Designing a minibinder for a Novosphingobium PilZ domain-containing protein

The target is a PilZ domain-containing protein from Novosphingobium.

Target sequence: MNRPFLQRRSRRQPVSLAAQCRTANGLRDQGEISDITAEGCCLRVTGLFFRVGMRLVIRPQGLEGLTGIVRWVSGNCAGVEFDCPLYTPVVDHLVRLHATFTPEWRAVG

Starting binder: QEFDEEEFDPEALYKRGGVLAVVNKMHRGYRYYKKKGKKGLKKFLKFVKRVKKKLVKHMSPEDQEFFDESMEDMLEEFEEELAELEAQ

Computed backbone of the complex, before any changes:
């Protein structure tokens, strides 16, 4: 079935969530999380260059520092997998506070 | 990343990140203590009580409700998993 589980897609919502990030050797930048789940996020930065396998500390606005590893890079964005998954109710609340555009696609029952 | 209860300062975290930051940190503690089984449940209960005692004067009623509900959910899940193991 090509469309049976839109519930998985409802966990991927755009956000605009300011975040500081720091590399293992102490380089720092301001960034923006544009997509977040319990398992990871998409992070945009202006000054740092990321490589796959790089370890980061990410501090989203309103949360503690989250450690993770860069799993992919695309342009000025990096996909980061968290070392420890976030607690889902916390993610849900953050998404509600920082959502940008939320497509209406829950019509599938 | 390893959970360390002694390095956790609930008041500082609440001031910096509010109840969301605290509850997320408590969930990391929950995962850590859950690995220790029944002994871990007792330690987690003490940890929850200590954190709430330190934060009660700082939390709004809404924050306290979210904290309490989240802790109750974690504790209920913990107890259910222990009961399932004992039944098997």
């Amino acid at each position: 079935m090509n469309r049976p589980f839109l519930q998985r897609r409802s966990r991927r919502q755009p956000v605009s969530l300011a975040a500081q990030c720091r590399t293992a050797n102490g380089l720092r930048d301001q960034g923006e999380i544009s997509d977040i789940t319990a398992e990871g996020c998409c992070l945009r930065v202006t000054g740092l260059f990321f490589r796959v396998g790089m370890r980061l500390v990410i501090r989203p606005q309103g949360l503690e520092g989250l450690t993770g590893i860069v799993r992919w890079v695309s342009g000025n964005c990096a996909g980061v997998e968290f070392d420890c998954p976030l607690y889902t109710p916390v993610v849900d609340h953050l998404v509600r506070l920082h959502a940008t555009f939320t497509p209406e696609w829950r019509a599938v029952g | 990343q390893e959970f360390d209860e002694e390095e956790f300062d609930p008041e500082a975290l609440y001031k910096r990140g509010g109840v969301l930051a605290v509850v997320n940190k408590m969930h990391r503690g929950y995962r850590y203590y859950k690995k220790k089984g029944k002994k871990g449940l007792k330690k987690f209960l003490k940890f929850v009580k200590r954190v709430k005692k330190k934060l009660v004067k700082h939390m709004s009623p809404e924050d306290q409700e979210f904290f309490d509900e989240s802790m109750e959910d974690m504790l209920e899940e913990f107890e259910e998993e222990l009961a399932e193991l004992e039944a098997q």

Every structure and every effect on binding described here is a computational prediction, not a measurement.

Step 1. We begin with L20V and H27F in the binder's second helix, where L20 rests on target V90, H93 and L94, and H27 lies against target Y87. The pair is predicted to be harmless. V20 keeps leucine's partners and F27 adds target L86, while binder A21 loses target L63. Similar shapes probably do similar work here, and the starting design remains the running best.

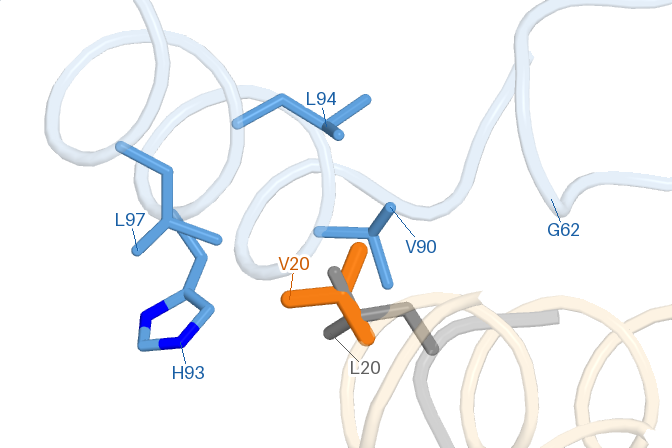
L20V near target V90, H93 and L94, with the old side chain in gray, the new one in orange and target residues in blue. Here and below, any dashes link polar atoms that lie close in one sampled model; a bond that most other predictions lack is treated as absent in the text.

Step 2. Next come R16M and D73L. Binder R16, in a loop, sits near the like-charged target R59, and D73, in the fourth helix, grazes target Y87. Together they are predicted to destabilize the complex. The variant cannot be placed reliably on the target, so we cannot tell which substitution outweighs any relief from repulsion. Both are dropped.

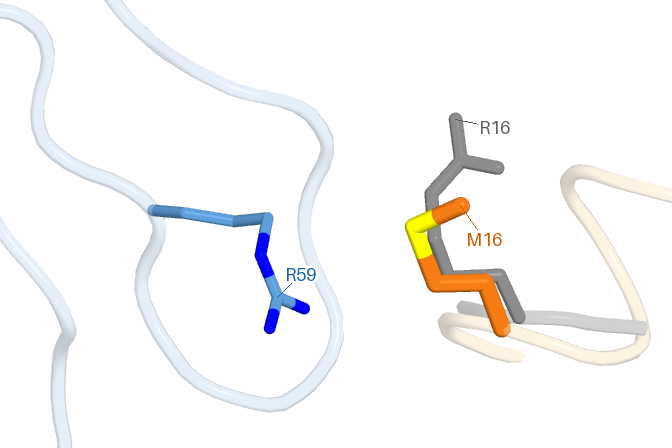
R16M beside target R59.

Step 3. E76K reverses the charge of a fourth-helix residue that has no lasting contact with the target. The predicted effect is neutral. Lysine finds no partner either, which suggests that charge matters little here, and we keep E76.

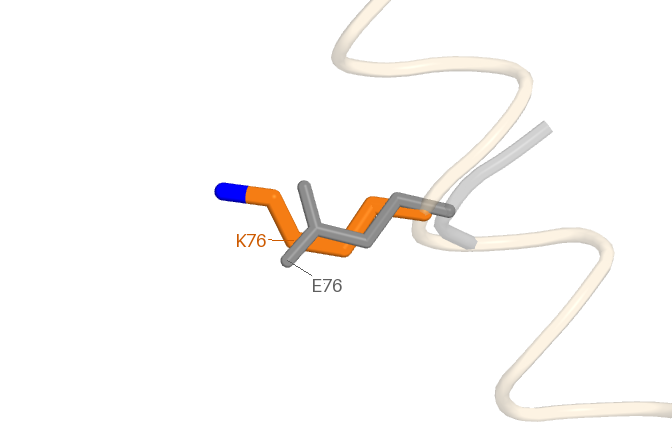
E76K, with no target residue near enough to show.

Step 4. Now we combine R31L and M74I. Binder R31 only brushes target P85, whereas M74 leans on target Y87. These substitutions are predicted to be harmless. L31 skims target C84, and I74 still meets Y87, so another hydrophobic side chain seems able to cover the ring. Neither is carried forward.

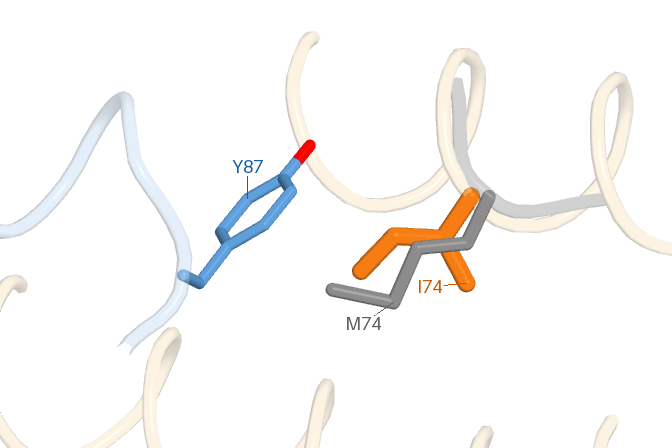
M74I next to target Y87.

Step 5. R31S shortens that same binder arginine at the edge of target P85. Again, the complex is predicted to be about as stable as before. Serine makes no persistent contact, implying that the arginine contributes little. The running best is unchanged.

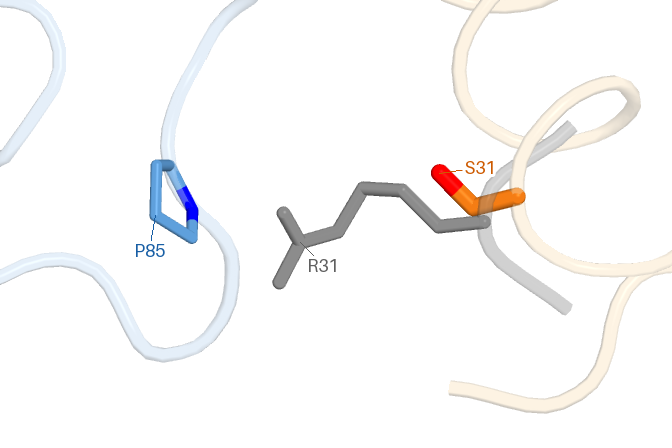
R31S near target P85.

Step 6. N24G removes a second-helix side chain that hydrogen-bonds to the backbone of target Y87 and touches target V90. This is predicted to be harmful. No dependable binding pose emerges. Glycine cannot supply that side-chain bond and may also loosen the helix, so N24 stays.

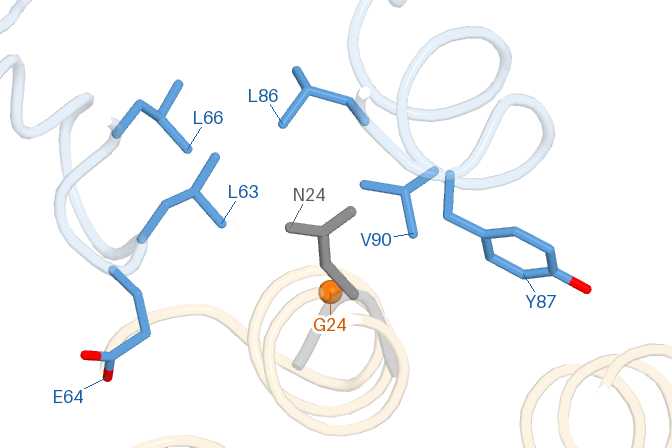
N24G among target residues including L86, Y87 and V90.

Step 7. With N24L and H27L, leucines replace both the asparagine bonded to target Y87 and the histidine lying against it. The pair is predicted to destabilize the complex severely, and we discard it. Once more the pose is uncertain. Leucine, like glycine, lacks asparagine's polar amide, so a missing hydrogen bond fits both steps, although H27L may share the blame.

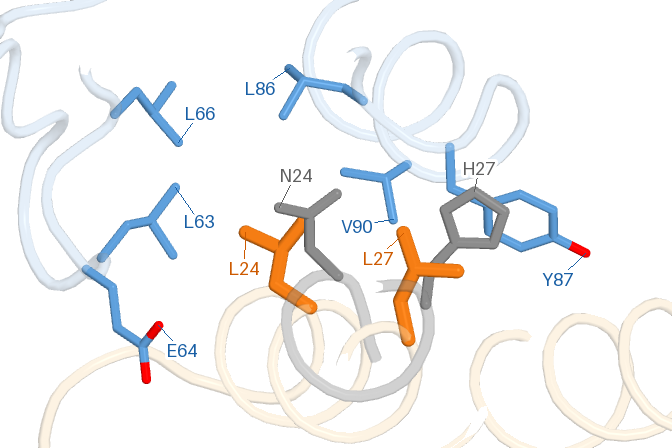
N24L and H27L, with target L86, Y87 and V90 among their neighbors.

Step 8. We turn to G17P and Y30F. The binder's loop residue G17 just reaches target G62, while Y30, in the second helix, has no regular target partner. The combination is predicted to be helpful and becomes the running best. Neither new residue holds a steady contact. Elsewhere, binder E2 gains a salt bridge with target R22, binder F3 settles on target A24 and V57, and binder R16 is no longer close to target R59. Proline may stiffen the loop, but we cannot separate its effect from that of Y30F.

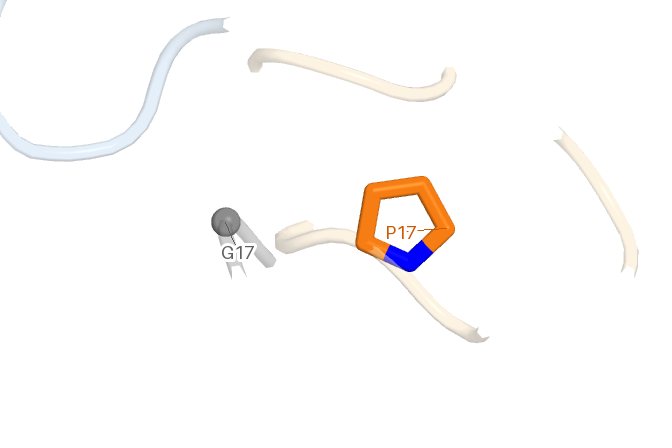
G17P, with the old binder overlaid on the new pose and no target residue close enough to draw.

Step 9. S70A and D73K both lie in the fourth helix. Binder S70 now makes a backbone hydrogen bond to target Y87, which D73 touches only lightly. These substitutions are predicted to stabilize the complex, and the running best takes on both. A70 and K73 merely graze target Y87 and P89, so the contacts do not explain the gain. Alanine and lysine generally suit helices better than serine and aspartate, which may contribute.

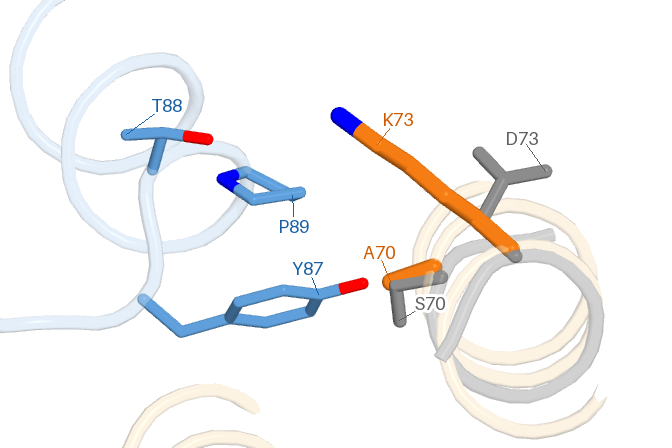
S70A and D73K beside target Y87, T88 and P89.

Step 10. Here we try A21Y and K73L. Binder A21 sits against target L63, and K73 skims target Y87 and P89. A harmful effect is predicted, so neither is kept. Yet Y21 contacts target L63 and E64, and its backbone hydrogen-bonds to that of target G62. Binder N24 also gains L63, while binder K25 stops packing against E64 and L73 only brushes Y87. The ring might displace K25, or losing K73 might be the cost. Either way, added contacts do not guarantee a better design.

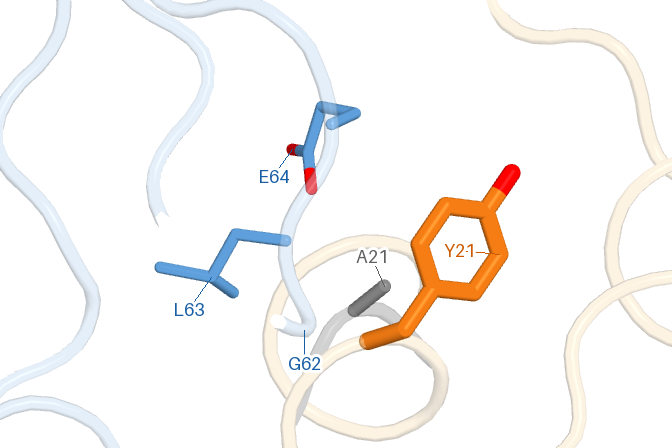
A21Y alongside target G62, L63 and E64.

Step 11. F66Y and A70V enlarge two fourth-helix residues. Binder F66 covers target P89, V90 and H93, while A70 sits lightly by target Y87 and P89. The pair is predicted to be very harmful and is rejected. Y66 hydrogen-bonds to the P89 backbone and retains H93, but gives up its packing on P89 and V90. V70 presses on P89, and binder M74 loses its backbone hydrogen bond to Y87. The added bulk may shift the helix out of a close fit.

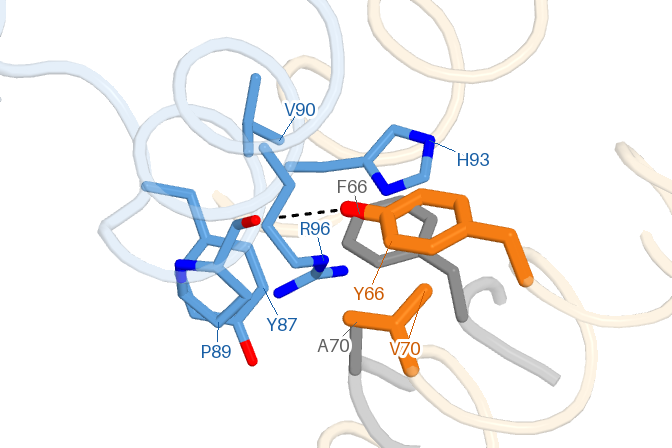
F66Y and A70V facing target Y87, P89, V90 and H93.

Step 12. L20W puts tryptophan where the binder's leucine meets target V90, H93 and L94. It is predicted to destabilize the complex greatly. W20 touches target L63 and V90 but loses H93 and L94. Binder E2 also parts from target R22, and binder F3 from target A24 and R55. The double ring is probably too large for this site, and we keep leucine.

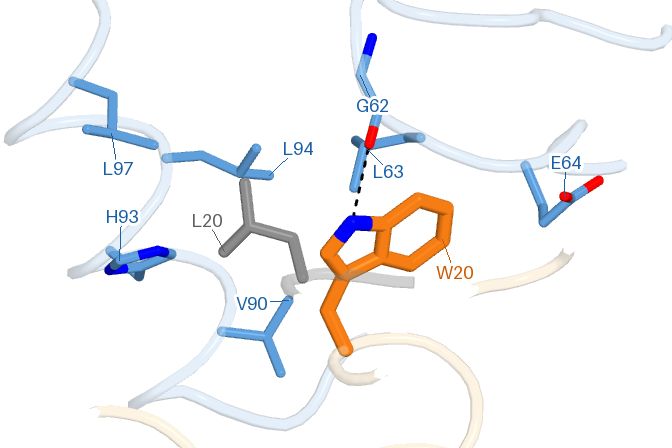
L20W among target residues including L63, V90, H93 and L94.

Step 13. L20F tries a single ring against the same target V90, H93 and L94. This is predicted to be harmful too, though less so than tryptophan, and is set aside. F20 keeps those partners and adds target L63 and L97, while binder A21 gains a backbone hydrogen bond with target G62. The contacts alone do not explain the loss. Since valine was tolerated in step 1, the site seems to prefer a compact aliphatic side chain.

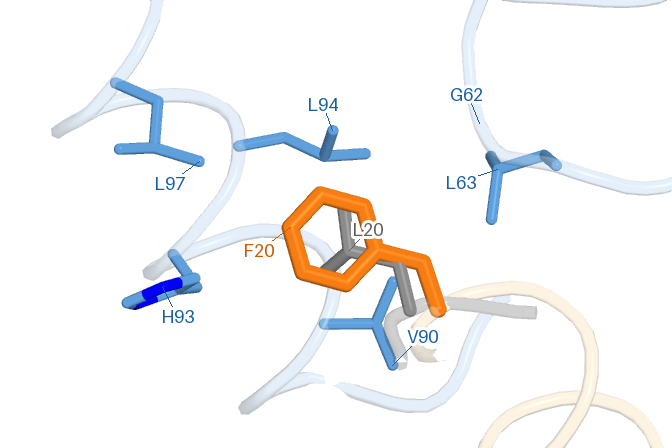
L20F surrounded by target L63, V90, H93, L94 and L97.

Step 14. A70V now comes alone, replacing the binder alanine that grazes target Y87 and P89. Valine is predicted to destabilize the complex, so alanine stays. V70 packs against both residues, but binder F66 loses target V90, binder M74 loses its backbone bond to Y87, and the salt bridge from binder E2 to target R22 disappears. The branched side chain may wedge the helix away. The larger loss in step 11 suggests that F66Y added harm of its own.

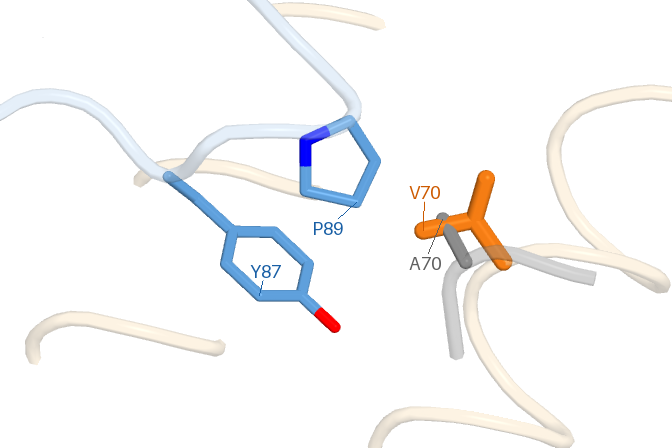
A70V against target Y87 and P89.

Step 15. F66K and K73I replace the binder ring that covers target P89, V90 and H93 and the lysine bordering target Y87 and P89. They are predicted to be highly harmful, and both are dropped. The variant has no trustworthy pose. A charged side chain is probably a poor match for this largely nonpolar patch, though K73I may also matter.

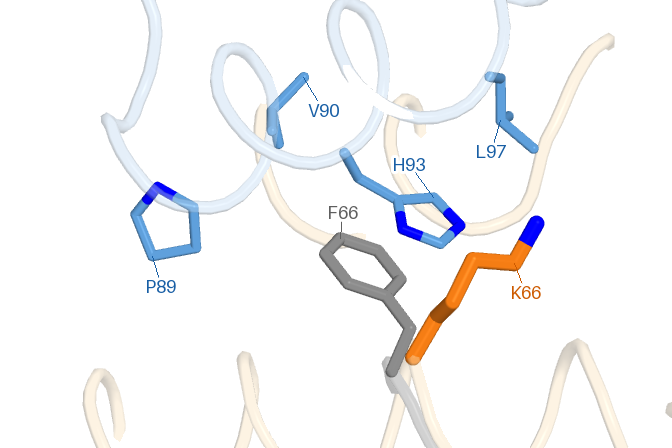
F66K near target P89, V90 and H93, with the variant overlaid on the earlier design's pose.

Step 16. Y33N changes a second-helix tyrosine that has no steady target partner. The substitution is predicted to stabilize the complex greatly and enters the running best. N33 has no steady partner either. Binder P17 now rests on target G62 and L63, while binder E2 and F3 let go of target R22, A24 and R55. The effect appears indirect, perhaps a change in how the binder's helices settle, but the contacts do not establish a cause.

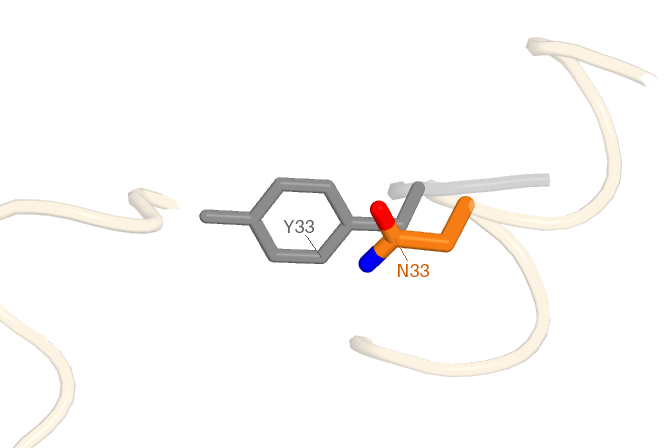
Y33N, with no target residue within drawing range.

The best design overall carries G17P, Y30F, Y33N, S70A and D73K. It is predicted to form a much more stable complex than the starting binder, and its interface is modelled with confidence.

Final binder: QEFDEEEFDPEALYKRPGVLAVVNKMHRGFRYNKKKGKKGLKKFLKFVKRVKKKLVKHMSPEDQEFFDEAMEKMLEEFEEELAELEAQ

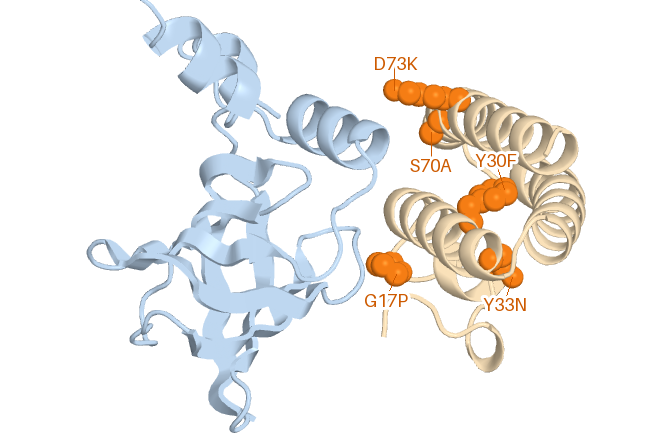
The final complex, with the target in pale blue, the binder in pale orange and side chains that differ from the start as orange spheres.

So what does this target want? The predictions favor a binder that covers target Y87 and the helical patch of P89, V90, H93 and L94. Binder position 20 suits a compact aliphatic residue, with leucine also reaching target L63. Position 24 favors asparagine, which hydrogen-bonds to the target Y87 backbone, and position 66 favors phenylalanine over P89, V90 and H93. Binder V23, H27 and M74 surround Y87, and the latter two appear to accept phenylalanine and isoleucine, respectively. At the edge, binder P17 meets target G62 and L63, and binder K25 forms a salt bridge with target E64.

The predictions argue against aromatic rings at binder position 20, removing the amide at 24, and valine in place of alanine at 70. Polar replacements at 66 and hydrophobic ones at 73 also look unfavorable, though they were only tried in pairs. Positions 31 and 76 seem forgiving. Residues outside the interface still deserve attention, since asparagine at 33 gives the largest predicted gain without any steady contact with the target.